# Single mutations in a nanobody designed against acylphosphatase

The target was an acylphosphatase from the Parcubacteria group.

Target sequence: MPRAHSKVALRVVRNDESRVRFPVSPQKMPKHLNILISGAVQGVFFRAHAKKKADELGITGFVMNQRDRRVYIEAEGPAGALQQLVDWCKEGPDSAEVSSVEIKEGKVVNFSDFQIKY

Starting nanobody, numbered sequentially along the chain: EVQLVESGGGLVQPGGSLRLSCAASGRTFSLSAMGWFRQAPGKGRELVASILTSIGLTYYPDSVEGRFTISRDNAKRMVYLQMNSLRAEDTAVYYCAAGKEYRINGEFDYWGQGTQVTVSS

A model of the two together, with the target as the first chain:
């Protein structure tokens, strides 16, 4: 059975498992945002709604509750998708009361999906 | 130290347009955010536009959404506010602001002197 030796493999972002170099597709490089959300934002399903929104937008990263009662998100994706996620974060789910959203650009780490961390 | 100087204010008729400019100078390498605030007589300062300088992420309150546009020229260290469809309630002193961190609902670290915008027939 012949193998397809002319195949150009798309670069696959993996945790620490990638041992094969792939050509990078000609797409815009993703951006990375660190997002810190203050207010009455824990115990209101914020993390579940944030994951749903991120998945709809094709954003990778994670969301978690902080000990100081804030919600923290790291999000990677195109700048336009990140804009939409941030627009959502200023309001959050219906039961949340968001008082501020702090945003910093961070280093791209190439998350494979968007997860809720505990 | 960072200095911000606004220009472009003036008198304009309702429905008109005006473009404000803000020149940033000094130690601007640490700034991650720029914004515009306004203050009408007897009222508090309110944010009307902000931008995360590295990726161009923007925020507008509902009162100006669709009418005002913030933009930045990184090479010139300038930020602009294009104001369209102006109304009498837009009359205020407009301030350029800059921050080391970007907080949509937070305060900024540096402020300009303000430029007056008056919308009147």

All structures and binding outcomes were computed, and none was measured experimentally.

## Trial 1. L57D

For the binder carrying L57D, predicted association with the target was strongly disfavored relative to the starting sequence, which remained the working design. Leu57, in the binder's CDR2 loop, had rested against Gln83 and Val86 on a target helix, whereas the variant could not be placed reliably. Aspartate probably removed a useful nonpolar surface and introduced a charge that is costly to bury.

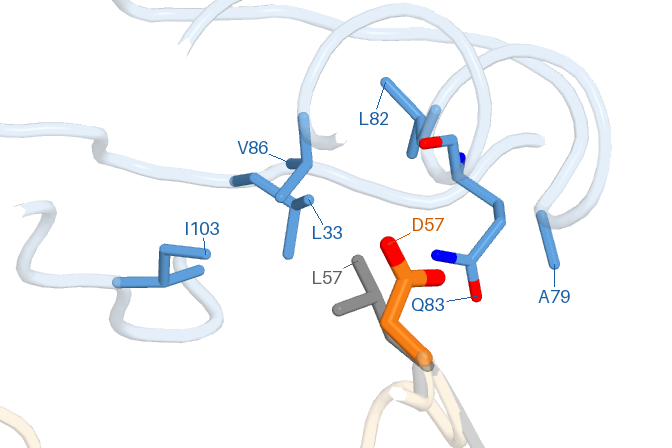
L57D overlaid on the earlier pose, with the old side chain in gray, the new one in orange and target residues, including Gln83 and Val86, in blue. In every panel, a dashed line is a polar contact in that particular model; only those that persist from model to model count as bonds in the text.

## Trial 2. S54T

There was reason to expect that S54T made binding much weaker. Ser54 in CDR2 had formed a hydrogen bond to target Glu105, and no dependable binding geometry emerged with threonine. Because threonine retains a hydroxyl, its added methyl group may have crowded the site or disturbed the loop.

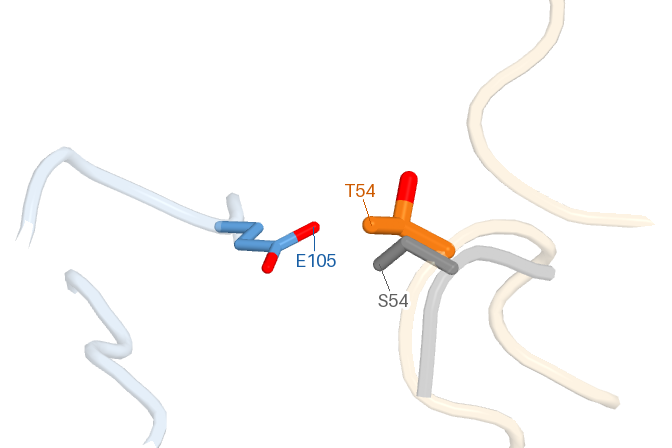
S54T overlaid on the earlier pose beside target Glu105.

## Trial 3. Y102H

Modelled engagement of the target by the Y102H variant waned sharply. Tyr102, in the binder's CDR3 loop, had lain against Ile103 on a target strand, and their backbones were hydrogen-bonded. With histidine, the binder's position became uncertain. Histidine has the same backbone groups, so the loss more likely arose from its smaller, more polar ring.

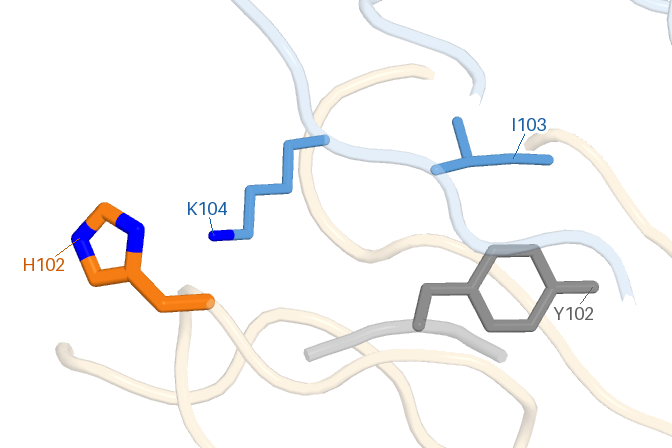
Y102H overlaid on the earlier pose near target Ile103 and Lys104.

## Trial 4. R103W

With R103W, affinity for the target was predicted to decrease greatly. Arg103 in CDR3 had run alongside target Glu102 and formed a salt bridge with it, but the variant gave no trustworthy complex. Tryptophan cannot supply a complementary charge, and its rigid ring may also have fitted poorly where a flexible chain had been.

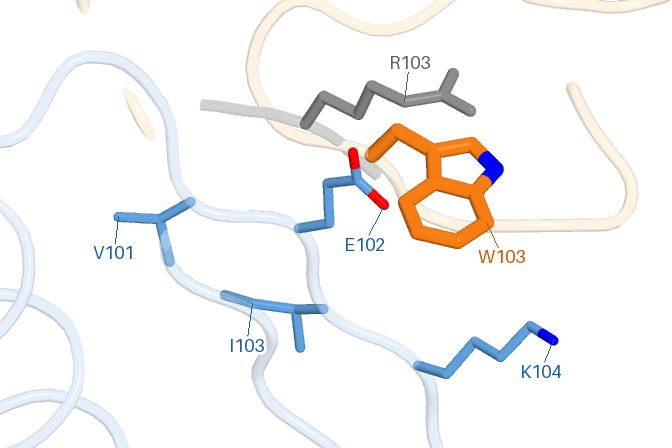
R103W with target Val101, Glu102, Ile103 and Lys104.

## Trial 5. Y102I

Y102I was predicted to impair binding severely. The contacts of binder Tyr102 with target Ile103 gave way to an unresolved arrangement. Hydrophobicity alone appeared insufficient here, perhaps because branched isoleucine could not reproduce the flat face and reach of tyrosine.

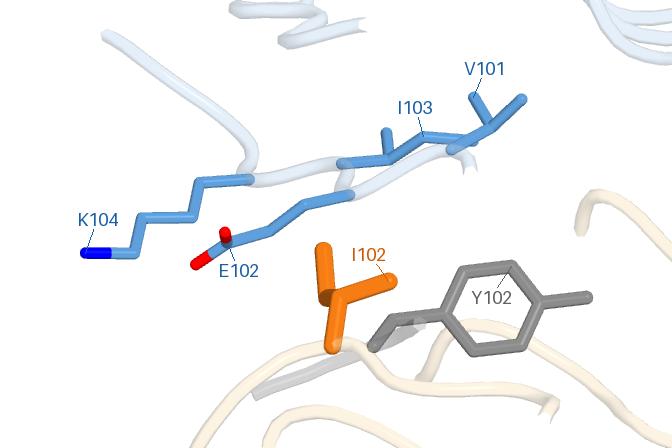
Y102I overlaid on the earlier pose along target Val101 to Lys104.

## Trial 6. L52V

In the L52V variant, the computed interaction with the target was greatly weakened. Leu52 in CDR2 had only grazed target Leu33 and Ile103, yet shortening it left the binder without a credible placement. Such marginal contacts did not explain the size of the loss, although an effect on loop shape was possible.

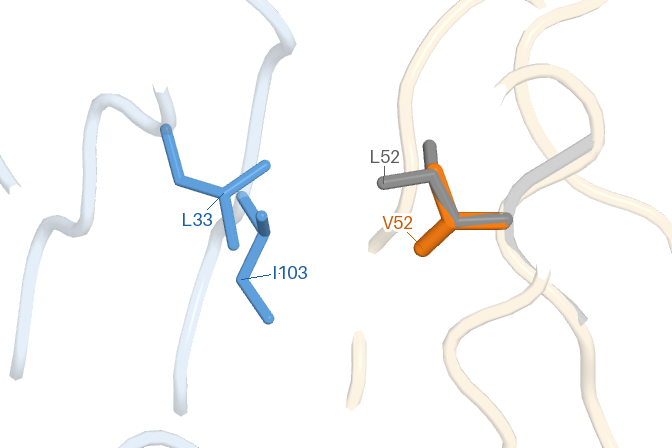
L52V overlaid on the earlier pose near target Leu33 and Ile103.

## Trial 7. S54H

For the binder carrying S54H, modelled association was heavily disfavored relative to the working design. Binder Ser54 had hydrogen-bonded to target Glu105, while the contacts of histidine could not be established. Histidine can also donate a hydrogen bond, but its ring probably demanded more room and a different geometry.

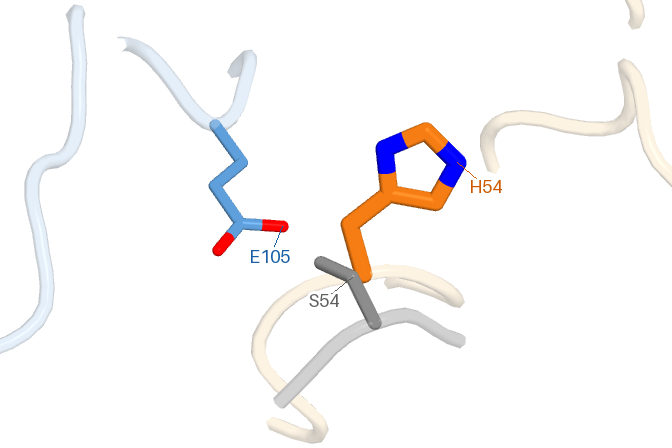
S54H overlaid on the earlier pose beside target Glu105.

## Trial 8. Y102F

Y102F was expected to make binding weaker. Binder Tyr102 had met target Ile103 through packing and a backbone hydrogen bond, and the variant's placement was doubtful. The loss was clear but smaller than with histidine or isoleucine, suggesting that the six-membered ring supplied part of what was needed. The contacts did not reveal why the hydroxyl mattered.

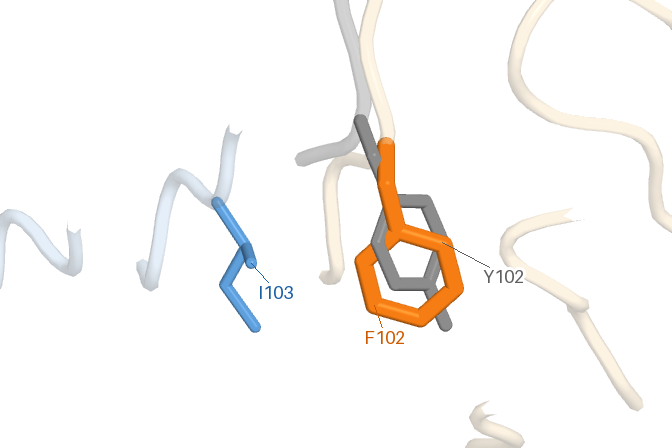
Y102F beside target Ile103.

## Trial 9. Y102S

Predicted engagement by the Y102S variant fell steeply. Where binder Tyr102 had leaned on target Ile103, serine yielded no well-defined interface. A hydroxyl without the intervening ring was apparently no substitute for tyrosine.

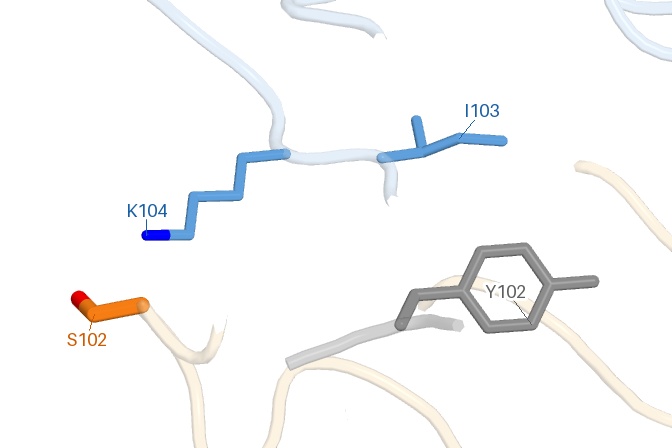
Y102S overlaid on the earlier pose near target Ile103 and Lys104.

## Trial 10. S54D

With S54D, affinity was expected to drop substantially. The mutation removed the binder hydroxyl that had bonded to target Glu105, and the complex could no longer be modelled with certainty. Aspartate is larger than serine and would also bring a negative charge toward the glutamate, so both size and repulsion may have contributed.

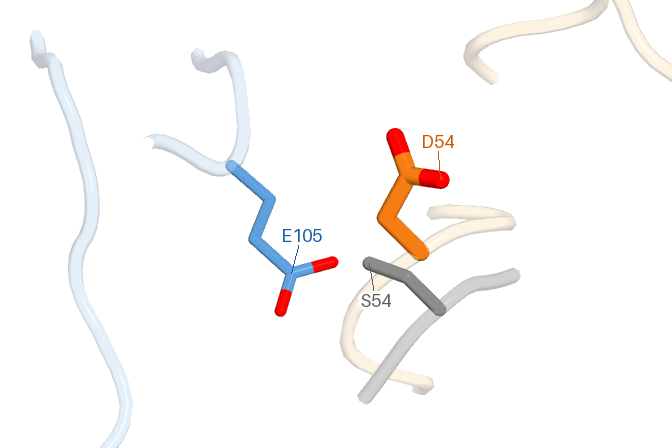
S54D overlaid on the earlier pose beside target Glu105.

## Trial 11. L57Y

L57Y was predicted to improve binding, and the variant became the working design. Binder Tyr57 kept the packing that leucine had made with target Gln83 and Val86, and extended along the helix to contact and hydrogen-bond with Asp87. Tyrosine probably suited this mixed surface because it offers a nonpolar ring with a polar tip.

The surrounding interface also adjusted. Binder Leu52 settled against target Ile103, and binder Ile55 reached target Ala79. Binder Ser54 exchanged its hydrogen bond to target Glu105 for simple packing. The hydrogen bond from the backbone of binder Thr58 to target Gln83 disappeared, as did the contact of binder Ile104 with target Ile103.

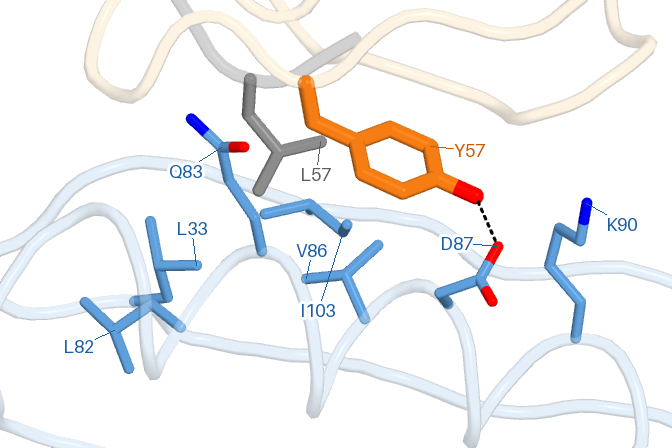
L57Y among target residues including Gln83, Val86, Asp87 and Lys90.

## Trial 12. Y102T

When Y102T was added to the working design, now carrying L57Y, the predicted interaction was greatly weakened. Binder Tyr102 had still been paired with target Ile103, but threonine left the binding mode undetermined. This small, branched residue presumably shared the shortcoming of isoleucine and serine, the absence of a broad ring.

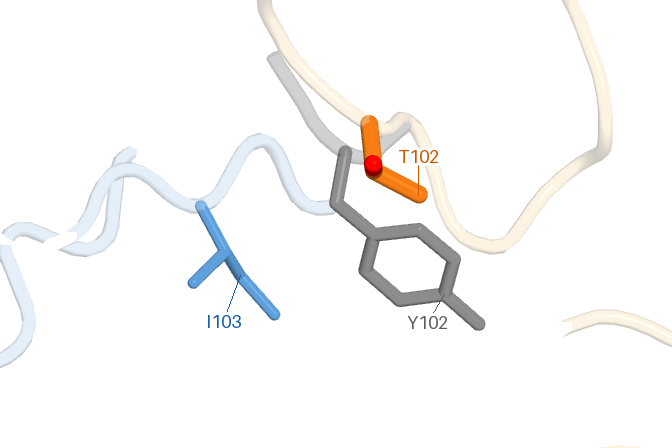
Y102T beside target Ile103.

## Trial 13. S54N

For the binder carrying S54N, computed association was strongly disfavored relative to the working design. Binder Ser54 had been touching target Glu105 without a hydrogen bond, and asparagine produced no convincing complex. The continued sensitivity suggested that serine's small size or its influence on the loop mattered more than that bond.

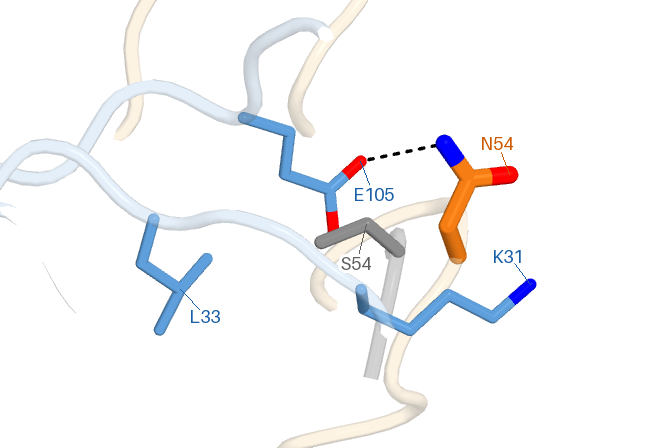
S54N with target Lys31, Leu33 and Glu105.

## Trial 14. I55T

There was reason to expect much weaker binding with I55T. Ile55 in CDR2 had nestled between the target's strand residues Lys31 and Leu33 and its helix residues Ala79, Leu82 and Gln83, with its backbone hydrogen-bonded to Gln83. The variant could not be positioned securely. Smaller and more polar, threonine probably filled this largely nonpolar site poorly.

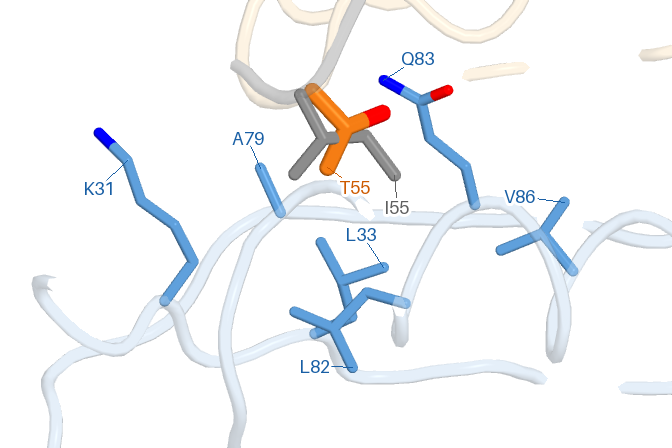
I55T overlaid on the earlier pose among target residues including Lys31, Leu33, Ala79, Leu82 and Gln83.

## Trial 15. R103K

Predicted engagement by the R103K variant persisted essentially unchanged, and the working design kept arginine. In this comparison, both binder Arg103 and the lysine replacing it lay against target Glu102. Taken with the tryptophan result, this suggested that either long, flexible, positively charged side chain could serve beside the glutamate.

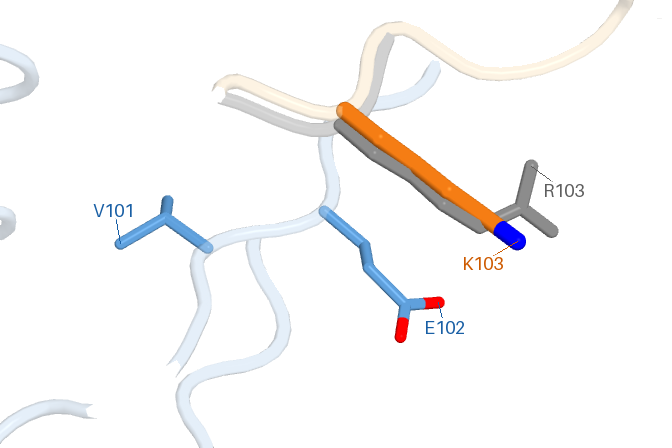
R103K with target Val101 and Glu102.

## Trial 16. S54T

With S54T, this time in the L57Y background, affinity was predicted to decrease greatly. Binder Ser54 had abutted target Glu105, whereas the threonine variant again lacked a reliable orientation. The added helix contacts of binder Tyr57 apparently did not compensate for even one extra methyl group here.

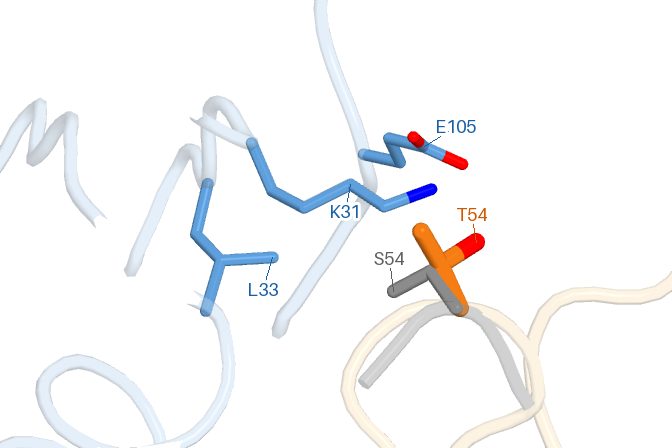
S54T overlaid on the earlier pose near target Lys31, Leu33 and Glu105.

## Trial 17. E101A

E101A was predicted to improve binding greatly, and it joined L57Y in the working design. Glu101 in CDR3 had held a negative charge close to target Glu102. Alanine instead fitted against target Glu102 and Lys104. Hydrogen bonds also appeared from Ser32 in the binder's CDR1 to the backbone of target Glu105, and from binder Tyr57 to target Lys90. Relief of charge repulsion probably allowed the binder to seat more closely, although this mutation did not separate the effect of charge from that of size.

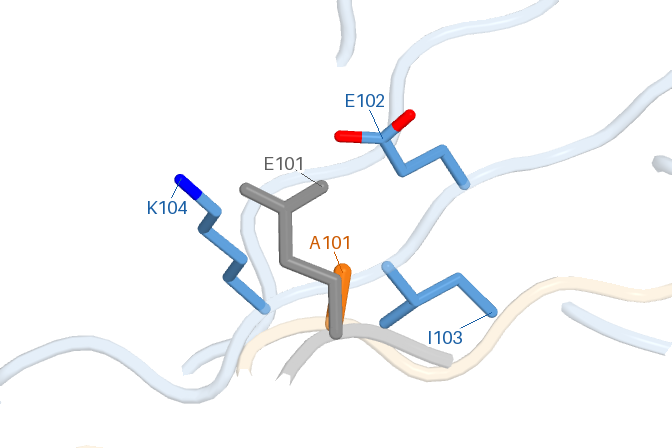
E101A with target Glu102, Ile103 and Lys104.

## Trial 18. Y102L

In the Y102L variant of the L57Y + E101A working design, the modelled interaction was greatly weakened. Binder Leu102 retained the backbone hydrogen bond to target Ile103 but lost the packing that tyrosine had provided, while binder Arg103 gained packing against target Glu102. The result implied that backbone pairing was insufficient without the fit of the aromatic side chain.

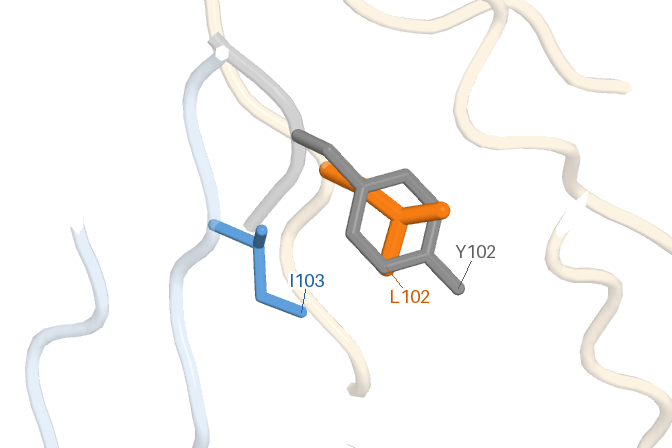
Y102L beside target Ile103, with the previous binder overlaid on the new pose.

## Trial 19. Y57L

For the binder carrying the reversion Y57L, predicted association was strongly disfavored relative to the working design. Binder Tyr57 had covered target Gln83, Val86 and Asp87 and hydrogen-bonded to Asp87 and Lys90. Leucine can make neither side-chain bond, and the variant's placement was unreliable. E101A therefore did not appear to make the tyrosine dispensable.

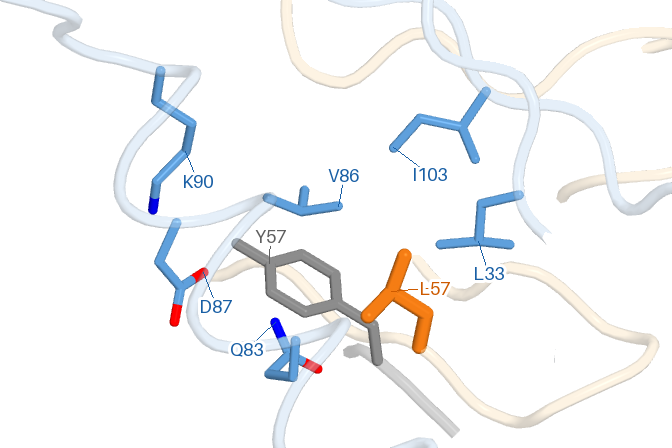
Y57L among target residues including Gln83, Val86, Asp87 and Lys90.

## Final design and target preferences

The best design was L57Y + E101A, which had a confidently modelled interface and was predicted to bind far better than the starting nanobody.

Final sequence: EVQLVESGGGLVQPGGSLRLSCAASGRTFSLSAMGWFRQAPGKGRELVASILTSIGYTYYPDSVEGRFTISRDNAKRMVYLQMNSLRAEDTAVYYCAAGKAYRINGEFDYWGQGTQVTVSS

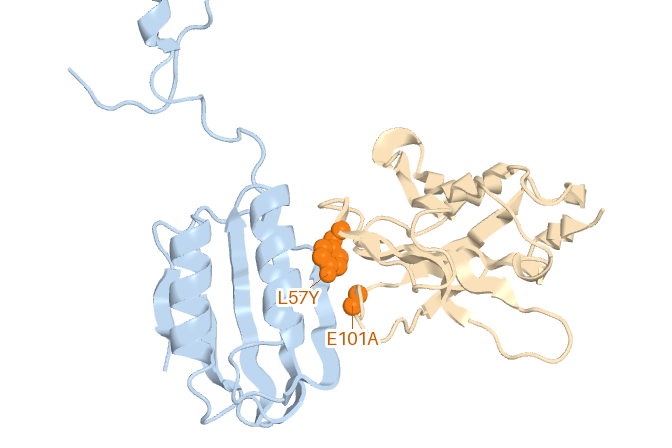
The whole final complex, with the target in pale blue, the binder in pale orange and the L57Y + E101A side chains as orange spheres.

The predictions favored a binder that engaged a target helix and its neighboring strands together. In CDR2, they favored hydrophobic Ile55 between helix and strand, Leu52 against target Leu33 and Ile103, and small Ser54 beside target Glu105. Binder position 57 was best served by tyrosine, which combined packing on the helix with hydrogen bonds to target Asp87 and Lys90.

In CDR3, the predictions favored small, neutral Ala101, aromatic Tyr102 against target Ile103, and arginine or lysine at binder position 103 beside target Glu102. Backbone hydrogen bonds joined binder Tyr102 and Ile104 to target Ile103 and Val101, respectively. Binder Ile104 and CDR1 residue Ser32 both contacted the target, but their side-chain preferences were not tested.

The changes to avoid in the binder, according to the predictions, were acidic residues at positions 54, 57 and 101, enlargement of Ser54, shortening of Leu52 or Ile55, a return to leucine at position 57 and tryptophan at position 103. Every tested replacement of Tyr102 was also disfavored, with phenylalanine costing the least.